# Mutations in a minibinder against a bacterial HEPN domain-containing protein

The binder covers a mixed surface on its target, a bacterial HEPN domain-containing protein. A helix presents exposed isoleucines, the strand and loops just before it carry basic side chains, and a separate loop contributes aspartate, leucine and methionine. The 66-residue minibinder lays its second helix along this surface, with further contacts from its first helix and the connecting loop.

Target sequence: MIWQMGDEYAILESIKKLVISGKYRVRIHAIRHMIEEGFNETNTIEALTGNSKIIENYPDDYRCLILGNFHFAEATTSPLHTVCDYSMPDLIDIVTAYIPQKPWWITPTKRGKSS

Starting binder sequence: NFSREELEEMREIIEEAKDILEDAADELDKKRGKMSTDEFLRKHRKIKNPYTGLMYMLRSVEAQLQ

Predicted structure:
Amino acid sequence: MIWQMGDEYAILESIKKLVISGKYRVRIHAIRHMIEEGFNETNTIEALTGNSKIIENYPDDYRCLILGNFHFAEATTSPLHTVCDYSMPDLIDIVTAYIPQKPWWITPTKRGKSS
Amino acid sequence: NFSREELEEMREIIEEAKDILEDAADELDKKRGKMSTDEFLRKHRKIKNPYTGLMYMLRSVEAQLQ
Repeated sequence: MIWQMGDEYAILESIKKLVISGKYRVRIHAIRHMIEEGFNETNTIEALTGNSKIIENYPDDYRCLILGNFHFAEATTSPLHTVCDYSMPDLIDIVTAYIPQKPWWITPTKRGKSS
Repeated sequence: NFSREELEEMREIIEEAKDILEDAADELDKKRGKMSTDEFLRKHRKIKNPYTGLMYMLRSVEAQLQ
């Protein structure tokens, strides 16, 4: 695969490929969010590899914010934000993940008050 | 089953163990470029897995303390 900086579709597809193949790690800081907010690693992988999109991209730092969705239960879905570091060609770093909530996020794509 | 005093002692012990694992994760990250990706992932799991268990135990203890 030819990697091109600034091509968000190619970046997202590379992230999905590595994550599906098990070439990722979840930083321990993200574990606090998972336990406190009631989702897990399987939910995070579902959100990343499904119908997700990059909503913020920082190519100079090889980091992006991905919005996806996961299922809590059969009929209940939730948005999920995942911060990915894609600096390594063979490993995705899941830096953190969280359910976007007020006041930080008014909607899953619109930031609220900075504090 | 546990008194408030016992729960507070358990919380302190769990938090200390968490700090040790956080330090271990930091030390592992410093060596990231000095090992293969597969070796890095193996070592990371040895830190992440017990950390996850401690976080679940901490949540349970804190729920009992309210």

All structures and binding outcomes described here are computational predictions, not measurements. Each mutant is made from, and compared with, the parent, meaning the best design up to that point. Mutations are always in the binder.

## The first helix and the face over the target's isoleucines

The first mutant has lysine in place of Ile13, a residue of the first helix with no steady target contact. Predicted binding is improved, and this mutant becomes the parent. Lys13 makes no lasting contact either, so the interface does not explain the gain.

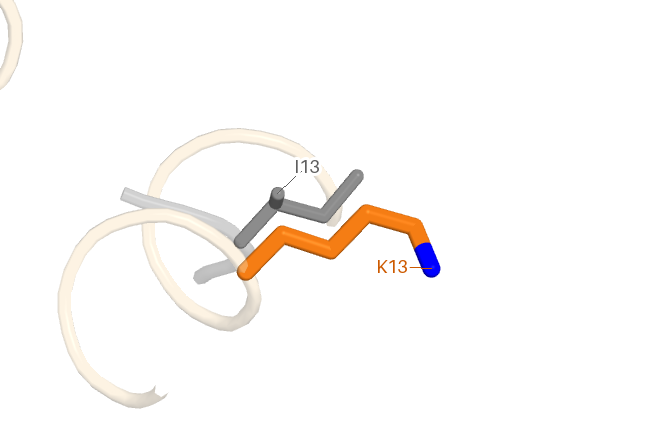
Lysine in place of Ile13, with the old side chain gray and the new one orange; target residues, blue in close-ups, are here too distant to be drawn. Dashes in these pictures mark polar contacts in a single prediction; the text follows the consensus of the predictions, so the two can differ.

Valine in place of Tyr51 alters a residue of the second helix that rests against target Ile28 and Ile31. Computed binding goes down sharply, and the binder can no longer be placed with confidence. Valine is probably too short to cover both isoleucines as the aromatic ring does.

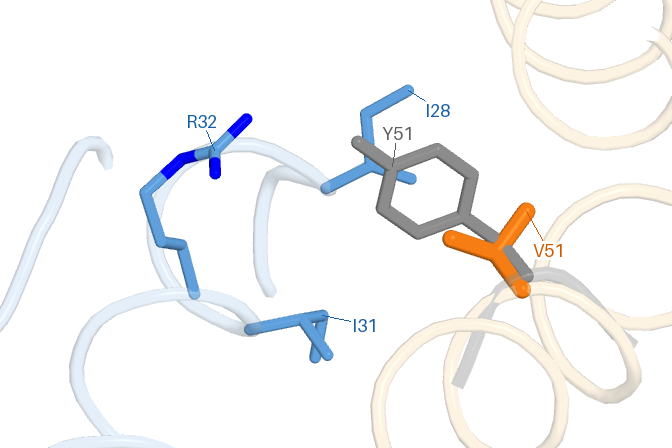
Valine in place of Tyr51, overlaid on the parent's pose, with target Ile28, Ile31 and Arg32.

A double mutant has methionine in place of Thr52, which touches target Ile31, and isoleucine in place of Tyr56, which touches target Ile35. Predicted binding is essentially unchanged, and the parent is retained. Each new side chain keeps its predecessor's partner, suggesting that these contacts accept more than one shape.

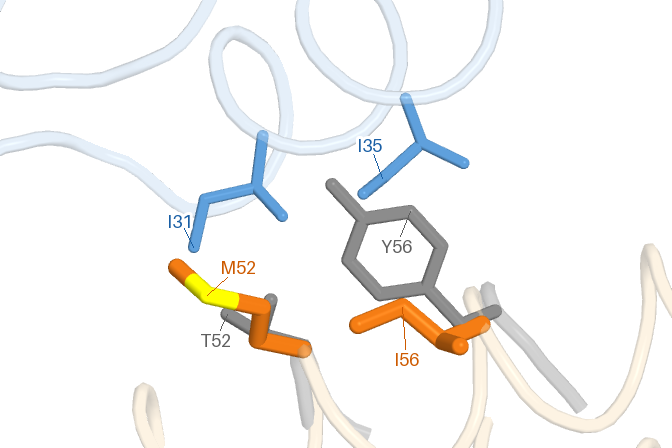
Methionine in place of Thr52 and isoleucine in place of Tyr56, with target Ile31 and Ile35.

## Along the second helix

Phenylalanine in place of Asp38 changes a residue that forms a salt bridge with target Lys23. The mutation is disfavored by the calculation. Phe38 finds no steady partner, so the binder appears to give up a charge pair for nothing in return.

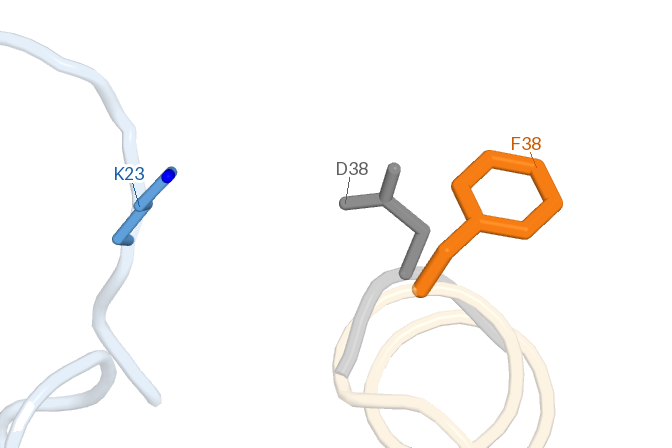
Phenylalanine in place of Asp38, with target Lys23.

The next mutant carries tryptophan in place of Thr37, which hydrogen-bonds to target Asp90 and sits against both Asp90 and Leu91. Predicted binding is much weaker, with no reliable bound arrangement. The hydroxyl is gone, and the bulky indole probably cannot fit so close to the target loop.

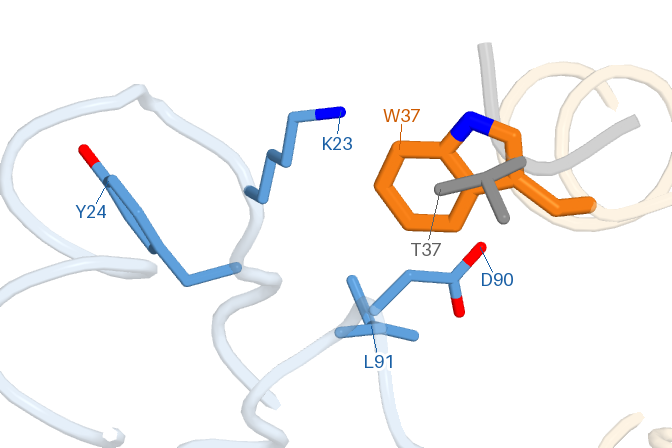
Tryptophan in place of Thr37, with target Lys23, Tyr24, Asp90 and Leu91.

Glutamate in place of His44 is combined with valine in place of Lys48. His44 lies against target Arg25 and hydrogen-bonds to the Val26 backbone, while Lys48 touches target Ile28 and Ile31 and pairs with Glu41. The predicted effect is negative. Glu44 stays against Arg25 and gains a salt bridge to it but lacks the backbone bond, Val48 keeps only Ile31, and binder Glu22 leaves target Ile28. These losses seem to outweigh the new charge pair, although the two mutations cannot be judged separately.

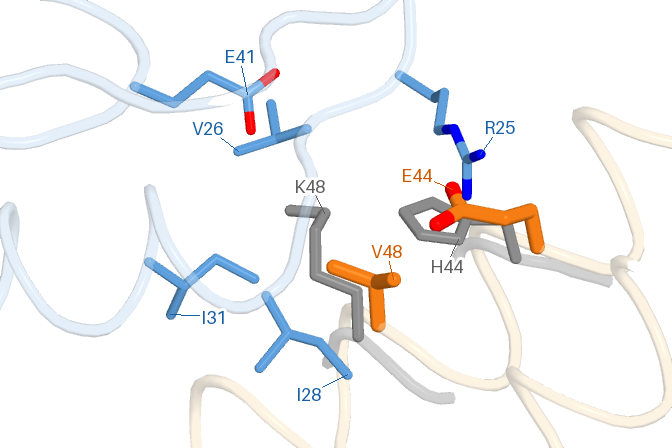
Glutamate in place of His44 and valine in place of Lys48, with target Arg25, Val26, Ile28, Ile31 and Glu41.

Another mutant has glutamate in place of Asp38, the partner of target Lys23, and lysine in place of Met55, which nestles among target Ile31, Arg32 and Ile35. Predicted binding is greatly reduced, and no well-defined complex emerges. A positive charge among isoleucines and beside an arginine looks more disruptive than a longer acid, but neither mutation is tested alone.

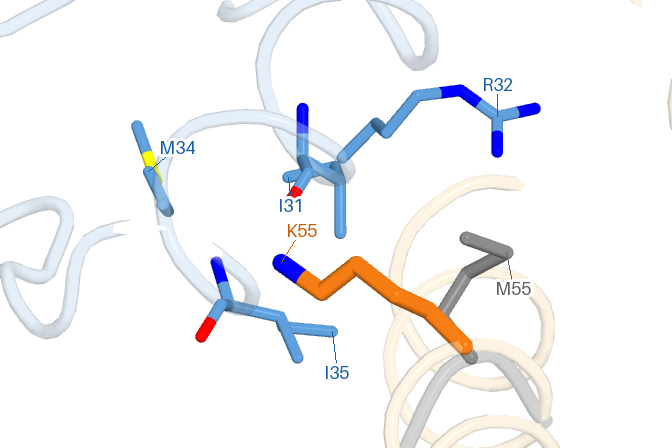
Lysine in place of Met55, overlaid on the parent's pose, with target Ile31, Arg32, Met34 and Ile35.

## Where both helices meet the target's helix and strand

Tyrosine in place of Lys18, which lies near the like charge of target Arg32, accompanies tyrosine in place of Thr52, which touches target Ile31. The pair is strongly disfavored by the calculation. Tyr18 only grazes target Ile28 and Arg32, and Tyr52 remains on Ile31. Elsewhere, binder His44 loses its backbone hydrogen bond, binder Glu22 leaves target Ile28, and the binder's own Arg32 switches from target Asp90 to Asp93. The added bulk may shift the whole binder, though which ring is responsible is unresolved.

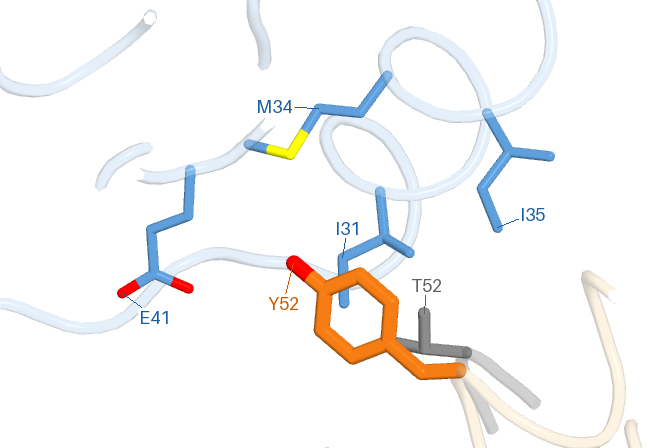
Tyrosine in place of Thr52, with target Ile31, Met34, Ile35 and Glu41.

Methionine in place of His44 is paired with tryptophan in place of Tyr51. The histidine engages target Arg25 and the Val26 backbone, and the tyrosine covers target Ile28 and Ile31. Computed binding goes down steeply, leaving the binder's position uncertain. Methionine cannot reproduce the histidine's hydrogen bond and tryptophan may be too wide for its site, so either could be the cause.

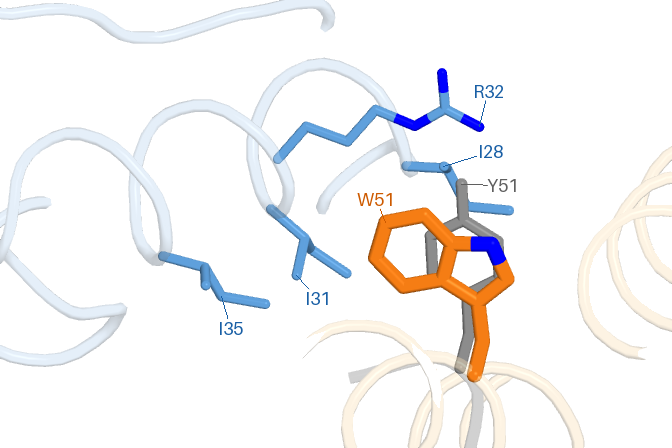
Tryptophan in place of Tyr51, with target Ile28, Ile31, Arg32 and Ile35.

On the first helix, one mutant has leucine in place of Glu22, which touches target Ile28, and glutamate in place of Asp29, which pairs with target Arg25. The predicted effect is about neutral, and neither mutation is kept. Leu22 and Glu29 preserve those same interactions, which probably explains the result, although binder Arg32 loses its salt bridge to target Asp90.

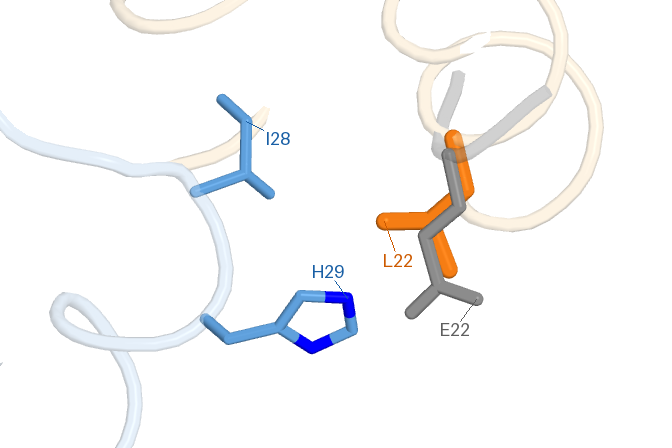
Leucine in place of Glu22, with target Ile28 and His29.

## Aromatic contacts of the second helix

Glutamine in place of Phe40 replaces a ring that lies against target Arg25 and Leu91. Predicted binding is weaker. Gln40 merely brushes these residues and target Met88. Binder Thr52 loses target Ile31, binder Glu22 trades target Ile28 for a salt bridge with target Arg32, and binder Arg32 leaves target Asp90 and approaches target Arg25 and Arg27. A flexible polar amide seems a poor substitute for the ring's nonpolar face.

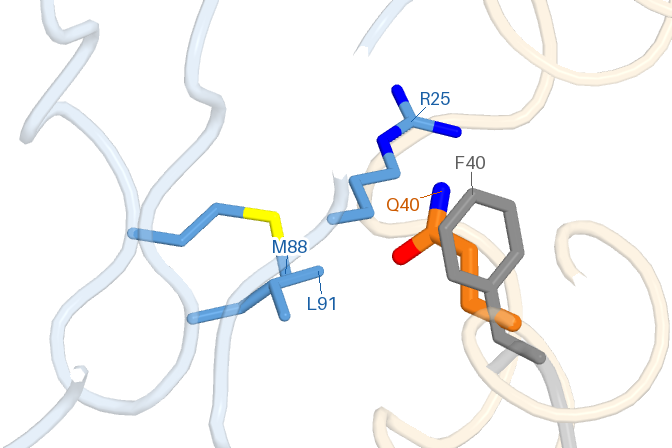
Glutamine in place of Phe40, with target Arg25, Met88 and Leu91.

Isoleucine in place of Tyr51 again alters the contact with target Ile28 and Ile31. The predicted effect is strongly negative, and the binder has no dependable placement. Together with the valine mutant, this suggests that hydrophobicity alone is insufficient and that tyrosine's reach and flat shape matter.

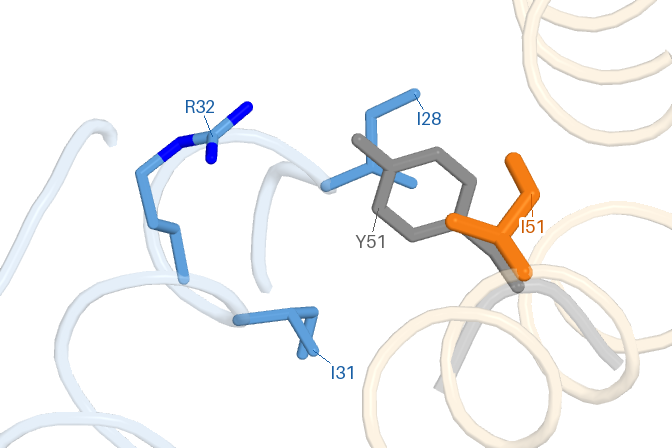
Isoleucine in place of Tyr51, overlaid on the parent's pose, with target Ile28, Ile31 and Arg32.

The next mutant carries isoleucine in place of both Thr37, which contacts target Asp90 and Leu91, and Phe40, which contacts target Arg25 and Leu91. Predicted binding is far weaker, and the bound geometry is unresolved. Loss of the hydroxyl that bonds to Asp90, loss of the ring, or both could account for this.

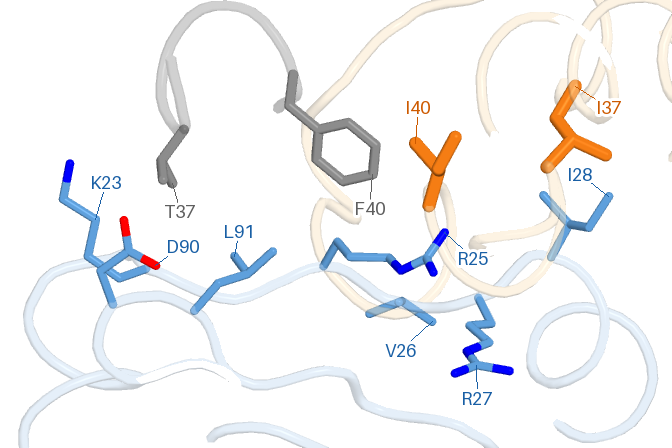
Isoleucine in place of both Thr37 and Phe40, overlaid on the parent's pose, with target residues including Arg25, Asp90 and Leu91.

## Around target Asp90 and the target helix

Serine in place of Thr37 comes with lysine in place of Arg59. Thr37 bonds to target Asp90 and rests on it and Leu91, while Arg59 bonds to the backbone of target Ile35 and touches Ile35 and Glu36. Computed binding goes up, and both mutations pass into the parent. Ser37 keeps the hydrogen bond without the packing, and Lys59 keeps both interactions with Ile35. Binder Arg32 exchanges target Asp90 for Asp85 and Ser87, also nearing Arg25. The smaller side chains may let the helix settle more comfortably, but neither can be credited alone.

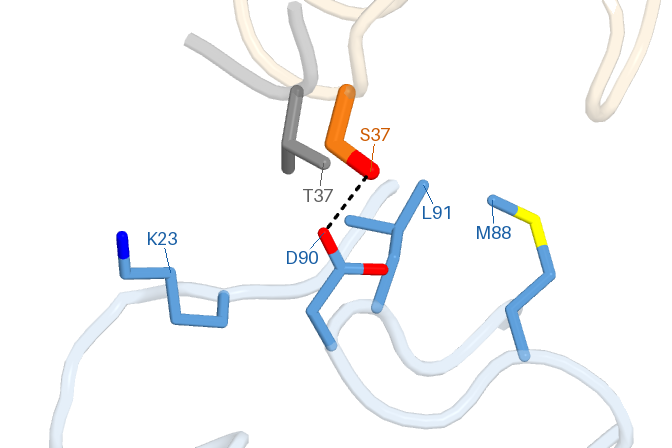
Serine in place of Thr37, with target Lys23, Met88, Asp90 and Leu91.

Lysine in place of Ser37 changes the residue that now hydrogen-bonds to target Asp90. The calculation strongly disfavors this mutant and yields no trustworthy complex. Although lysine could in principle pair with aspartate, its long side chain probably lacks room here.

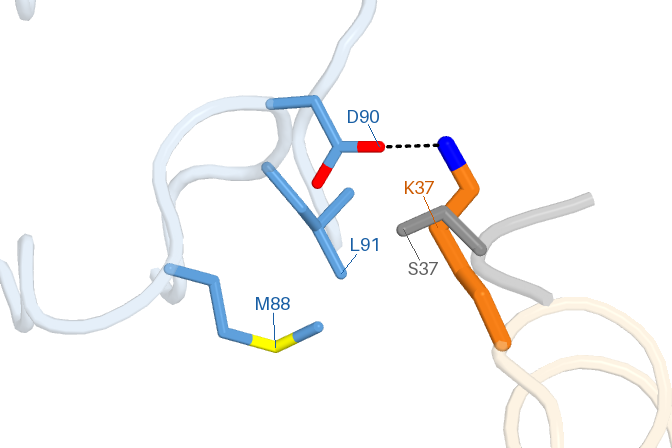
Lysine in place of Ser37, with target Met88, Asp90 and Leu91.

Alanine in place of Lys18 shortens the side chain that lies near target Arg32. Predicted binding is stronger, and the mutation is carried forward. Ala18 scarcely reaches that arginine, which now forms a salt bridge with binder Glu15. Binder His44 and Lys48 gain contact with target Ile28, while binder Arg32 loses target Asp85, Ser87 and Met88. Relief of charge repulsion, without added bulk, is the likely benefit.

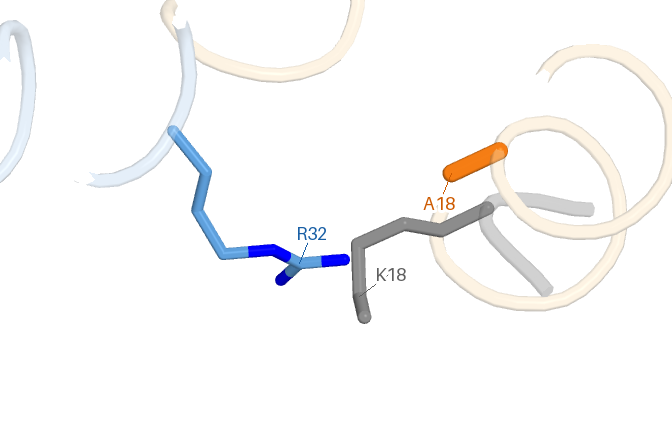
Alanine in place of Lys18, with target Arg32.

Glutamate in place of Tyr51 puts an acid where the ring meets target Ile28 and Ile31. Predicted binding is severely reduced, and the binder finds no convincing position. A carboxylate is presumably ill suited to this nonpolar patch and, like valine and isoleucine, cannot supply a broad ring face.

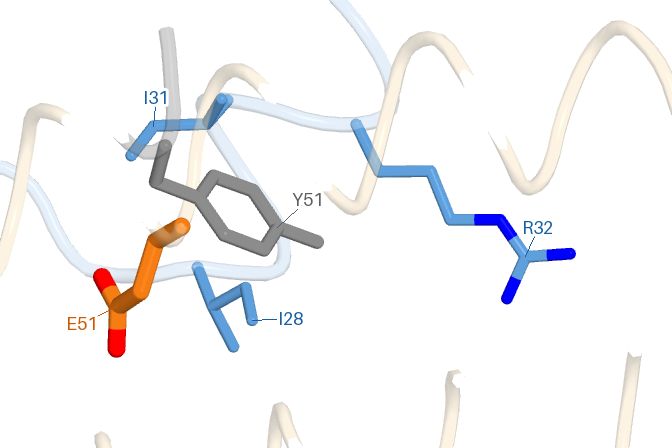
Glutamate in place of Tyr51, with target Ile28, Ile31 and Arg32.

## The connecting loop and the polar contacts

Methionine in place of binder Arg32 is combined with tyrosine in place of His44. The loop arginine pairs with target Asp93 but lies near target Arg25 and Arg27, and the histidine touches target Arg25 and Ile28 and bonds to the Val26 backbone. This mutant is favored by the calculation and becomes the parent. Met32 rests on target Met88, while Tyr44 spans target Arg25, Val26 and Ile28 and hydrogen-bonds to the backbones of the latter two. Reduced repulsion and a fuller fit along the strand are both plausible, and their shares are unknown.

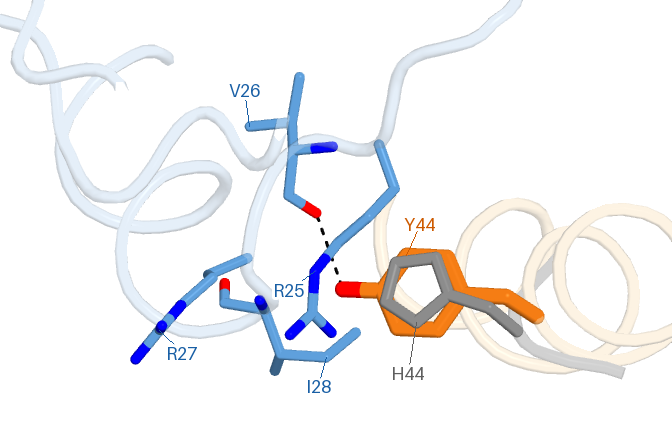
Tyrosine in place of His44, with target Arg25, Val26, Arg27 and Ile28.

Lysine in place of Glu15, the salt-bridge partner of target Arg32, is paired with aspartate in place of Ser37, the hydrogen-bond partner of target Asp90. Computed binding goes down by a large margin. Lys15 has no steady contact, and Asp37 faces the like charge of Asp90. Binder Ala25 and Met55 also lose target Ile28 and Arg32, respectively. Each mutation removes an attraction, so both probably contribute.

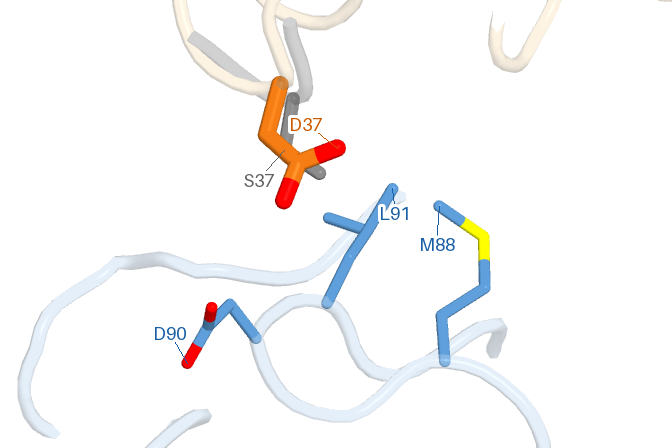
Aspartate in place of Ser37, with target Met88, Asp90 and Leu91.

## The interface as a whole

The best design carries Lys13, Ala18, Met32, Ser37, Tyr44 and Lys59, and its predicted binding is far stronger than that of the starting binder, with a confidently modelled interface.

Final binder sequence: NFSREELEEMREKIEEAADILEDAADELDKKMGKMSSDEFLRKYRKIKNPYTGLMYMLKSVEAQLQ

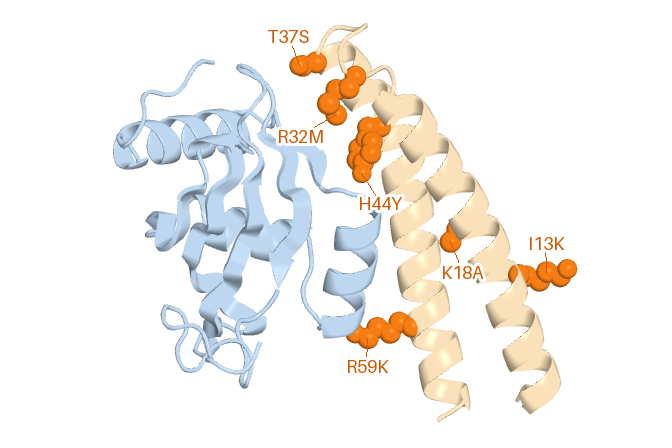
The final complex, with the target pale blue, the binder pale orange and the side chains that differ from the start as orange spheres.

The predictions favor a binder whose second helix carries the interface. They call for tyrosine at binder position 51 over target Ile28 and Ile31, phenylalanine at 40 against target Arg25 and Leu91, and a small hydroxyl side chain at 37 for target Asp90. On the evidence of paired mutations, they also favor a ring at 44 that hydrogen-bonds to the target backbone, lysine at 48 reaching target Glu41, and methionine at 55 against target Ile35. Positions 52 and 56 appear more tolerant, accepting methionine and isoleucine together.

Around this core, the favored designs answer the target's basic residues with acids: binder Glu15 and Glu22 with target Arg32, binder Asp29 with target Arg25, and binder Asp38 with target Lys23. Near the target's arginines, they have a small neutral residue at 18 and, alongside Tyr44, methionine at 32. The predictions argue against branched aliphatic or acidic residues at 51, large or charged residues at 37, a polar amide at 40, loss of the acid at 38, and positive charge beside target Arg32.